The target is peptide-methionine (S)-S-oxide reductase from Rhodobacterales.

Target sequence: MTPPADLPALLAAVPAGTSTGRACDKRYIVTRNQFNAGRSTKLVAEELGGGDYISMNFYNLASGPRLYPCEMPAEKVIAFLRAYVADPVPTPCAD

Starting nanobody (VHH), numbered sequentially along the chain: EVQLVESGGGLVQPGGSLTLSCAASGFTVSNDLTAWYRQAPGKKRELVAGIIPDGRTAYMDSVKGRFTISRDNAKNSVYLQMNSLRAEDTAVYYCATFITEYEGGEIVHMRRLWGQGTLVTVSS

In silico complex, binder last:
């Protein structure tokens, strides 16, 4: 499907690789990985201590952006991305 | 065909340790988030621990410091080391991942793959 115009910015705000964070007072582990020289993005989110999850692919095609939810409605994916706030990353020390 | 097979469950006393194994076949386990879930009778299945492709991990609060998830890419397997086991850890443990299907470079399908589970019983 064609995503809302702000979806690429919402995806970019999710830290690359792994993050933990919150959406709607639930905690999630989130993985955002890019493929095909950045043209496609996979995002998976799983609720820590619960059973809820989000899965999607985003594809940056020449014909325009496409959002592919895996096992849930696109509205659920979009709502999650709008609500998700990653936990602060600990300041790295030398080493 | 793709498959996850759990092993290592059994009966253990409180305070004891077990190592669960999740062997993947037909796909590379390091390509997506892999997680251990557990389900006790009459309860909802809950995520216990997850490991992502770059090796970082996350845990539910009640197992932090007692359980360790790890991955051995050469064996295409994920492990859950369970220490200081308690009666409340009694459950069927499942490993799960996402399978990403890539077709002609254009469309990617993702689906959830579950193993059959391995029983862990913590009892005196």
């Amino acid at each position: 499907m064609t995503p809302p115009a702000d979806l690429p910015a919402l995806l970019a705000a999710v830290p690359a690789g792994t993050s933990t964070g919150r959406a709607c007072d639930k905690r999630y582990i989130v993985t955002r990985n890019q493929f095909n020289a950045g043209r496609s993005t996979k995002l998976v989110a799983e609720e820590l201590g619960g059973g809820d999850y989000i899965s999607m692919n985003f594809y940056n095609l020449a014909s325009g952006p496409r959002l592919y939810p895996c096992e849930m409605p696109a509205e659920k994916v979009i709502a999650f991305l709008r609500a998700y706030v990653a936990d602060p990353v600990p300041t790295p020390c030398a080493d | 065909e793709v498959q996850l097979v759990e092993s290592g469950g059994g009966l253990v006393q409180p305070g004891g340790s077990l190592t669960l194994s999740c062997a993947a076949s037909g796909f590379t386990v390091s390509n997506d988030l892999t997680a251990w879930y557990r389900q006790a009778p009459g309860k909802k299945r809950e995520l216990v621990a997850g490991i992502i492709p770059d090796g970082r991990t996350a845990y539910m609060d009640s197992v932090k410091g007692r359980f360790t998830i790890s991955r051995d890419n050469a064996k295409n397997s994920v492990y859950l080391q369970m220490n200081s086991l308690r009666a409340e850890d009694t459950a069927v443990y499942y490993c799960a991942t996402f399978i990403t299907e890539y077709e002609g470079g254009e469309i990617v399908h993702m689906r959830r793959l579950w193993g059959q589970g391995t029983l862990v019983t913590v009892s005196s």

All structures and changes in binding described here are computational predictions, not experimental observations.

## Design 1: E to R at position 106

Substituting E to R at position 106, in the binder's CDR3, leaves predicted binding about the same. The side chain goes from negative to positive, but the model cannot place the nanobody reliably on the target with either charge, so there are no contacts to compare. The starting sequence remains the baseline, the best design so far and the one on which the next substitution is made.

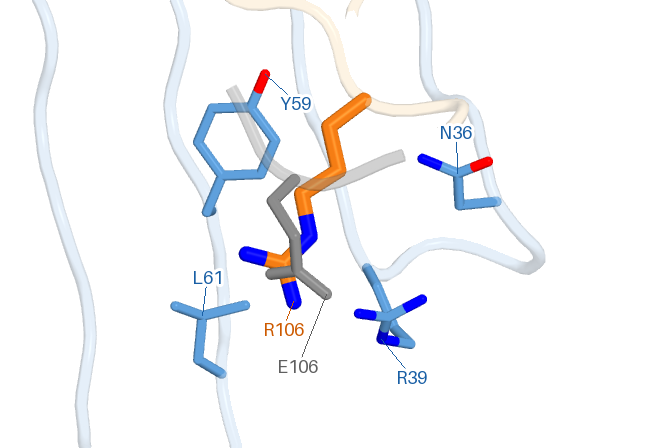
E to R at binder position 106, with the old side chain in gray, the new one in orange, and target N36, R39, Y59 and L61 in blue. Dashes in these pictures mark polar contacts in a single prediction; the text goes by what most predictions agree on, which may be fewer bonds.

## Design 2: R to V at position 56

The design with R to V at position 56, in CDR2, scores below the baseline. A long, positively charged side chain gives way to a short, branched hydrophobic one. The binding mode is uncertain before and after, so no particular contact accounts for the drop. The binder keeps R56.

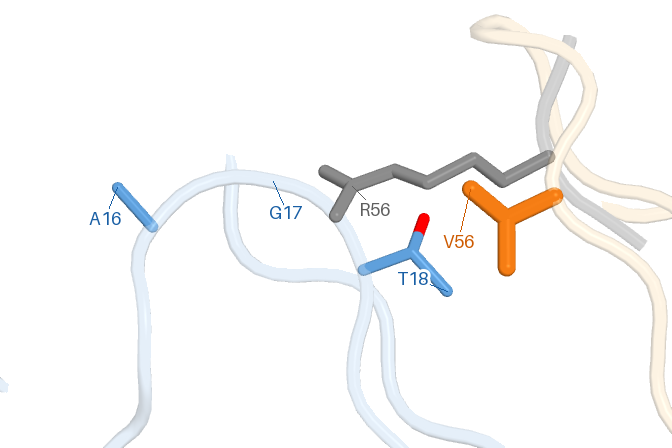
R to V at binder position 56, with target A16, G17 and T18.

## Design 3: R to Q at position 56

At the same CDR2 site, R to Q at position 56 is computed to be unfavorable. Glutamine retains much of arginine's reach and can still form hydrogen bonds, but it has no charge. A long polar side chain is apparently not enough to replace arginine, although neither structure is dependable enough to show why. The baseline is unchanged.

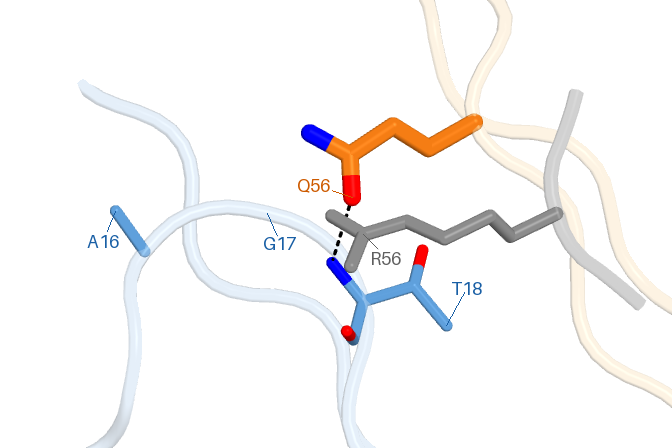
R to Q at binder position 56, with target A16, G17 and T18.

## Design 4: R to S at position 56

The predicted effect of R to S at position 56 is negative. Serine removes most of the side chain and leaves a small hydroxyl group. The nanobody still has no settled position on the target, and the result gives no sign that arginine's bulk is the obstacle. The substitution is dropped.

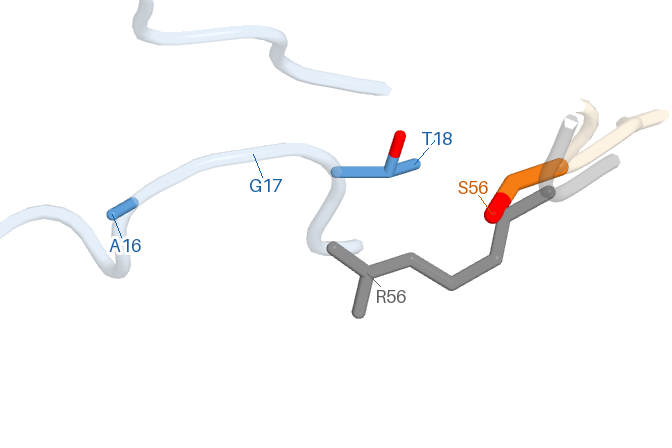
R to S at binder position 56, with target A16, G17 and T18.

## Design 5: G to F at position 50

Changing G to F at position 50, at the start of CDR2, gives a design that scores below the baseline. An aromatic ring now occupies a site that had no side chain. It could crowd its neighbors, but with the docking unresolved in both designs this is conjecture. G50 stays.

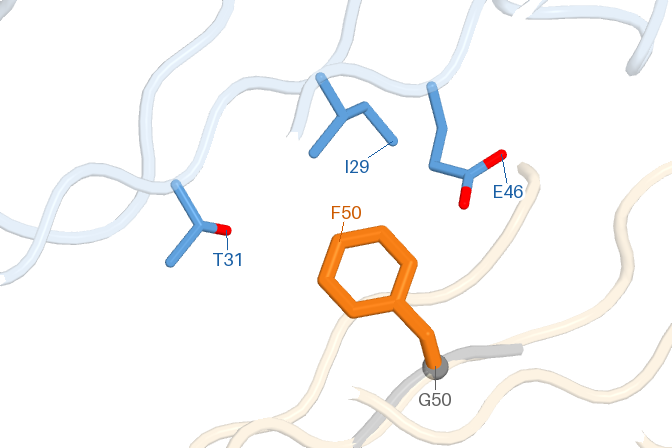
G to F at binder position 50, with the old binder laid onto the new pose and target I29, T31 and E46 shown.

## Design 6: R to I at position 56

The substitution R to I at position 56 is computed to be unfavorable. Isoleucine offers more hydrophobic surface than valine, yet no well-defined complex emerges. Valine, glutamine, serine and isoleucine all lack arginine's charged guanidinium group, so its loss is a possible common cause, though no contact confirms it. R56 is retained.

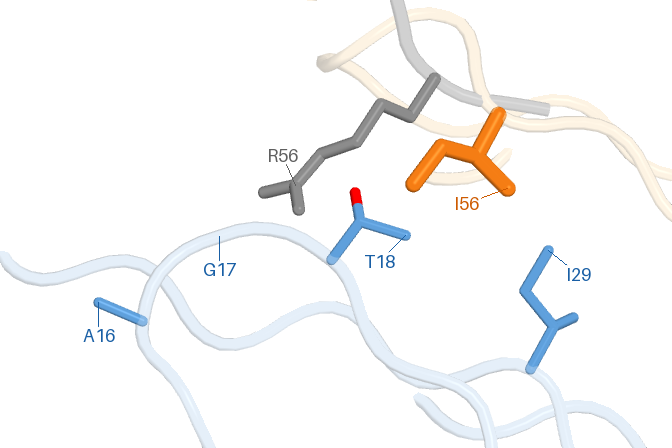
R to I at binder position 56, with target A16, G17, T18 and I29.

## Design 7: Y to R at position 102

With Y to R at position 102, in CDR3, the design scores about level with the baseline. The tyrosine has no reliably modelled position against the target, and the arginine finds no consistent partner there. Trading an aromatic ring for a positive charge brings no evident benefit and is not carried forward.

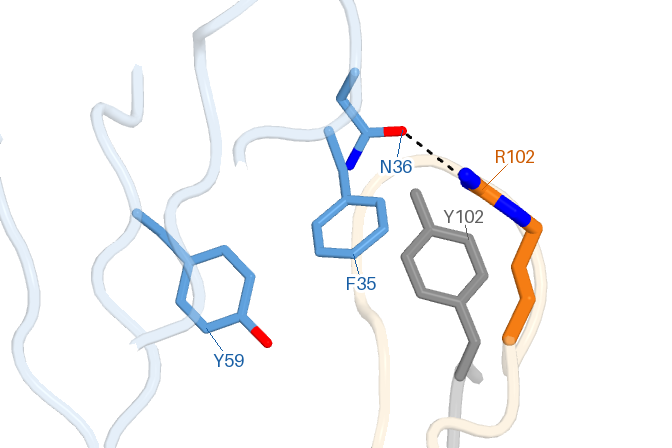
Y to R at binder position 102, with target F35, N36 and Y59.

## Design 8: Y to T at position 59

The design with Y to T at position 59, at the end of the binder's CDR2, scores far above the baseline. With tyrosine, the placement of the nanobody is uncertain. With threonine, a defined interface appears, in which the backbone of binder T59 forms a hydrogen bond to target R27.

Because this bond uses the backbone, it does not by itself explain a preference for threonine. One plausible reading is that removing the large ring lets this stretch of the binder approach the target, while threonine, which suits extended strands, holds the backbone in a useful shape. T59 becomes part of the baseline.

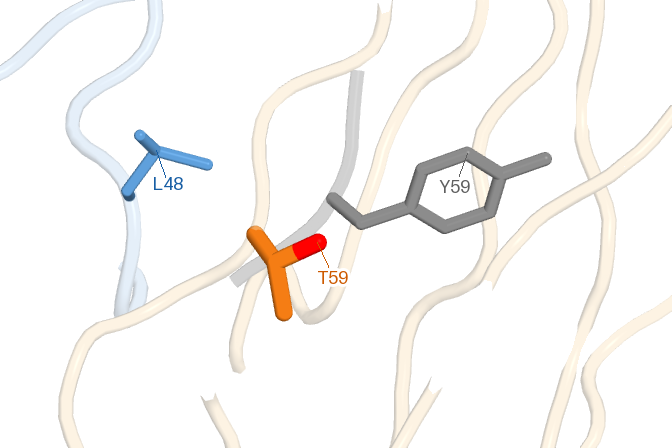
Y to T at binder position 59, with target L48.

## Design 9: M to D at position 110

For M to D at position 110, in CDR3, the predicted effect is strongly negative. In the baseline, binder M110 lies against target N33, F35 and K42. With aspartate, the model no longer settles on a binding mode.

The nearby lysine might seem to invite an acid, but lysine also has a long hydrocarbon stem, which together with the F35 ring offers a good surface for methionine. Aspartate is probably too short to cover that surface and too costly to strip of water. The baseline keeps M110.

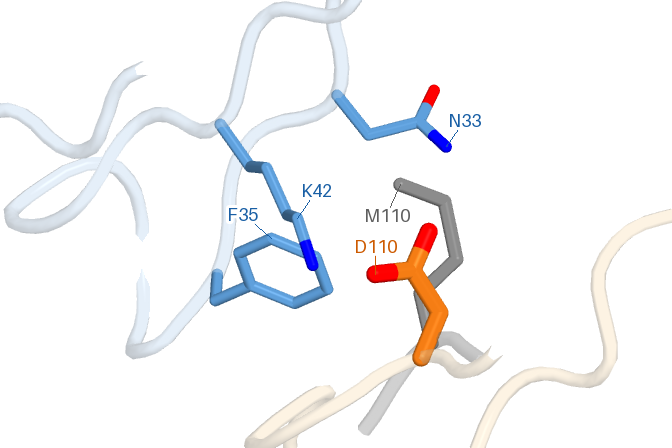
M to D at binder position 110, with the variant laid onto the earlier design's pose beside target N33, F35 and K42.

## Design 10: A to W at position 58

Substituting A to W at position 58, in CDR2, is computed to be highly unfavorable. The methyl group of binder A58 nestles against target I29 and L48, whereas the tryptophan design cannot be placed with confidence. The patch is hydrophobic but probably has no room for an indole ring, and crowding here could also disturb the backbone hydrogen bond of neighboring T59. A58 is kept.

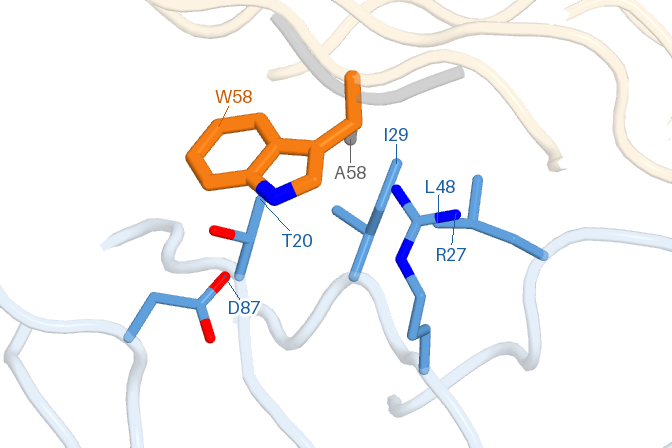
A to W at binder position 58, with the variant laid onto the earlier design's pose beside target T20, R27, I29, L48 and D87.

## Design 11: F to Y at position 98

The design carrying F to Y at position 98, in CDR3, scores below the baseline. Binder F98 rests on target T31 and V44, and tyrosine keeps only the T31 contact.

The added hydroxyl also has effects farther away. Binder D32 gains a hydrogen bond to target T18, while binder R56 forms one to the backbone of target P88 and leans on P90. Meanwhile, binder L47 loses its packing against target E46, and binder A58 loses its packing against target I29. This suggests that the nanobody shifts to accommodate a longer, more polar side chain, and that the new interactions do not repay the lost packing. Tyrosine is not adopted.

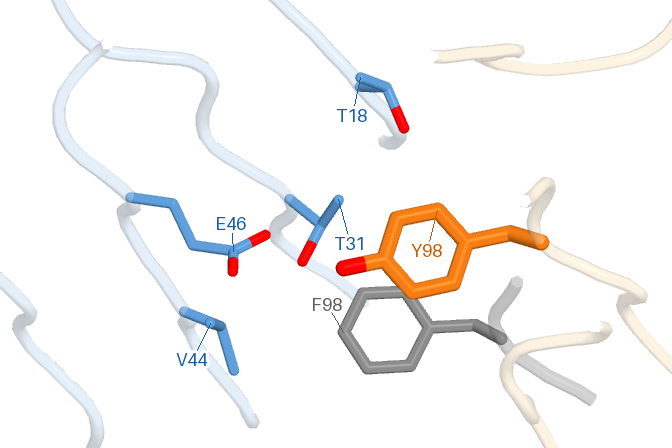
F to Y at binder position 98, with target T18, T31, V44 and E46.

## Design 12: F to M at position 98

The predicted effect of F to M at position 98 is positive. Methionine stays against target V44 and gives up phenylalanine's contact with T31, so the contacts alone do not explain the gain. A flexible, nonpolar chain may fit this space with less strain than either aromatic ring. M98 joins T59 in the baseline.

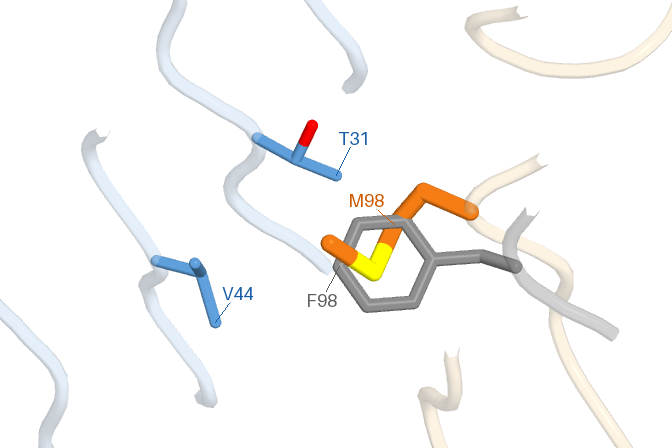
F to M at binder position 98, with target T31 and V44.

## Design 13: H to G at position 109

Changing H to G at position 109, in CDR3, is computed to be favorable. Histidine makes no persistent contact with the target, and glycine only grazes target F35. So light a touch is unlikely to account for the improvement. The effect may instead come from how the loop lies next to binder M110. G109 is carried forward with T59 and M98.

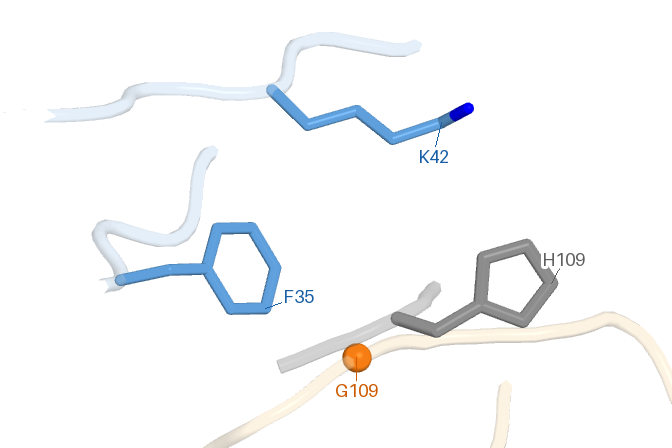
H to G at binder position 109, with target F35 and K42.

## Design 14: G to Q at position 109

With G to Q at position 109, the design scores below the new baseline. Glutamine has the same marginal contact with target F35 as glycine, so its longer side chain adds no evident interaction. The contacts offer no reason for the decline, and G109 stays.

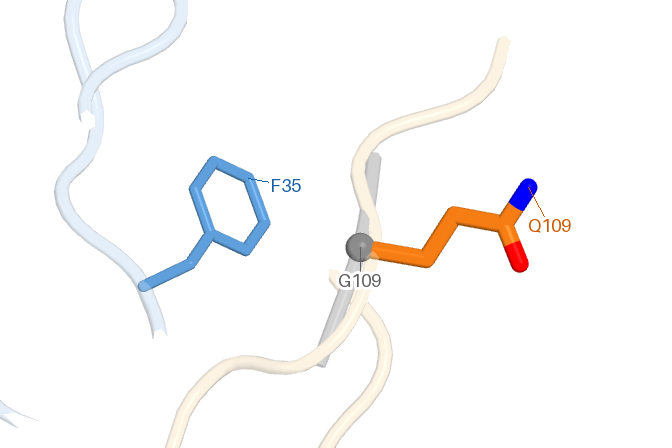
G to Q at binder position 109, with target F35.

## Design 15: G to V at position 109

The substitution G to V at position 109 has a large negative predicted effect. Valine also just brushes target F35, but elsewhere in CDR3, binder M98 loses its packing against target V44. Valine branches close to the backbone and restricts its shape, so it may distort the loop enough to displace M98. The baseline retains glycine.

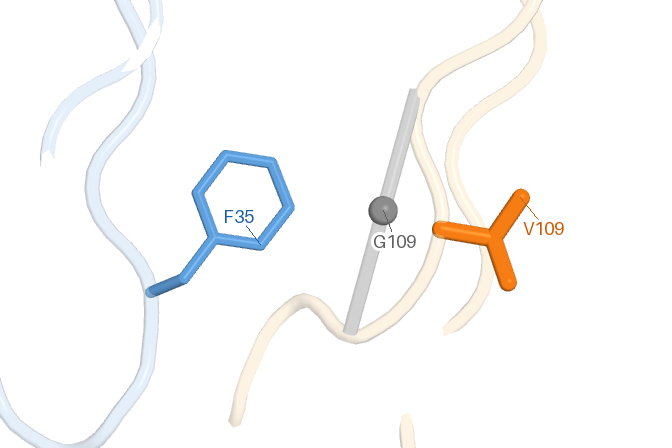
G to V at binder position 109, with target F35.

## Design 16: G to E at position 109

Substituting G to E at position 109 is computed to be roughly neutral. Contact with target F35 remains faint. Since glutamate matches glycine while the similarly sized glutamine does not, small size and backbone freedom cannot be the whole explanation at this site. The negative charge may offset the cost of a side chain, perhaps through attraction to target K42, but no salt bridge appears. G109 remains in the baseline.

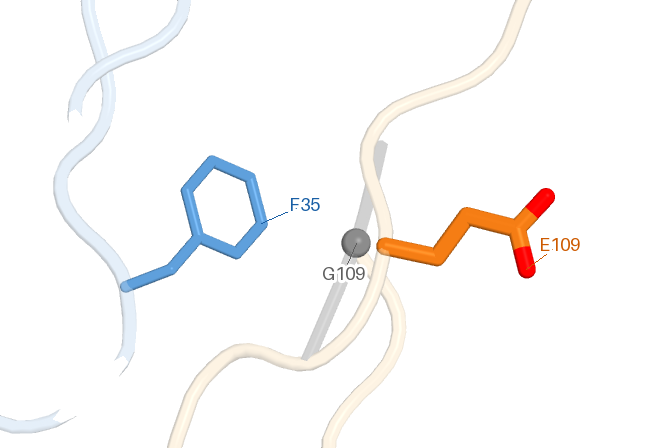
G to E at binder position 109, with target F35.

## The resulting design

The best design overall is design 13, which combines Y to T at position 59, F to M at position 98 and H to G at position 109. It scores far above the starting nanobody, and its interface is predicted with moderate confidence.

Final sequence: EVQLVESGGGLVQPGGSLTLSCAASGFTVSNDLTAWYRQAPGKKRELVAGIIPDGRTATMDSVKGRFTISRDNAKNSVYLQMNSLRAEDTAVYYCATMITEYEGGEIVGMRRLWGQGTLVTVSS

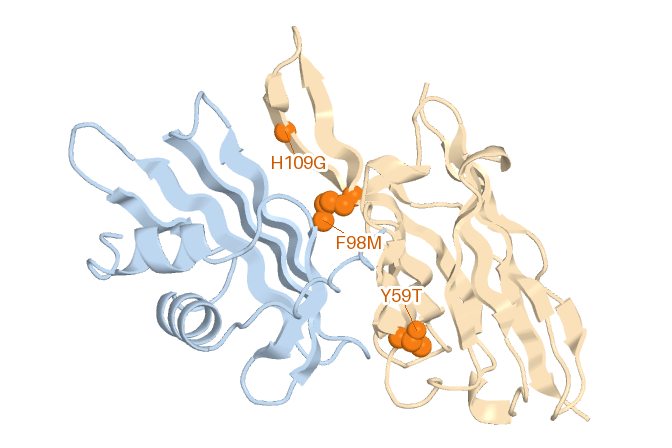
The whole final complex, with the target in pale blue, the binder in pale orange and the side chains that differ from the start as orange spheres.

## What this target wants from a binder

The predictions favor a binder that lays nonpolar side chains across the target's strands and the adjoining loop at L48 and G49. In CDR3, M110 spans target T31, N33, F35, K42 and V44, with binder I107 on F35 and binder M98 on V44. Flexible, hydrophobic methionine is the preferred residue among those tried at both 98 and 110.

The other CDRs and the framework cover a neighboring patch. Binder L33 meets target T18 and I29, binder I52 meets T18, and the small binder A58 fits against I29 and L48. Framework L47 contacts target I29, E46 and L48 and shares a backbone hydrogen bond with G49. Framework M60 and E46 add packing on the same target loop.

Polar interactions center on target R27 and E46. R27 forms a hydrogen bond with the backbone of binder T59 and a salt bridge with binder D61, although binder K64 puts a like charge close by. Target E46 accepts a hydrogen bond from binder Y37 and pairs with binder R112. Of the binder positions in this summary, only 58, 59, 98 and 110 are tested by substitution, so the roles of the others rest on the modelled structure alone.

The predictions favor threonine over tyrosine at 59, the change with which a defined interface appears, and glycine or glutamate at 109. They also favor keeping R56 and G50, though that evidence comes from designs with uncertain docking. They argue most strongly against tryptophan at 58, aspartate at 110 and valine at 109, and also against tyrosine at 98 and glutamine at 109. On this surface, a compact or adaptable side chain that preserves the existing packing is generally expected to do better than one that adds bulk.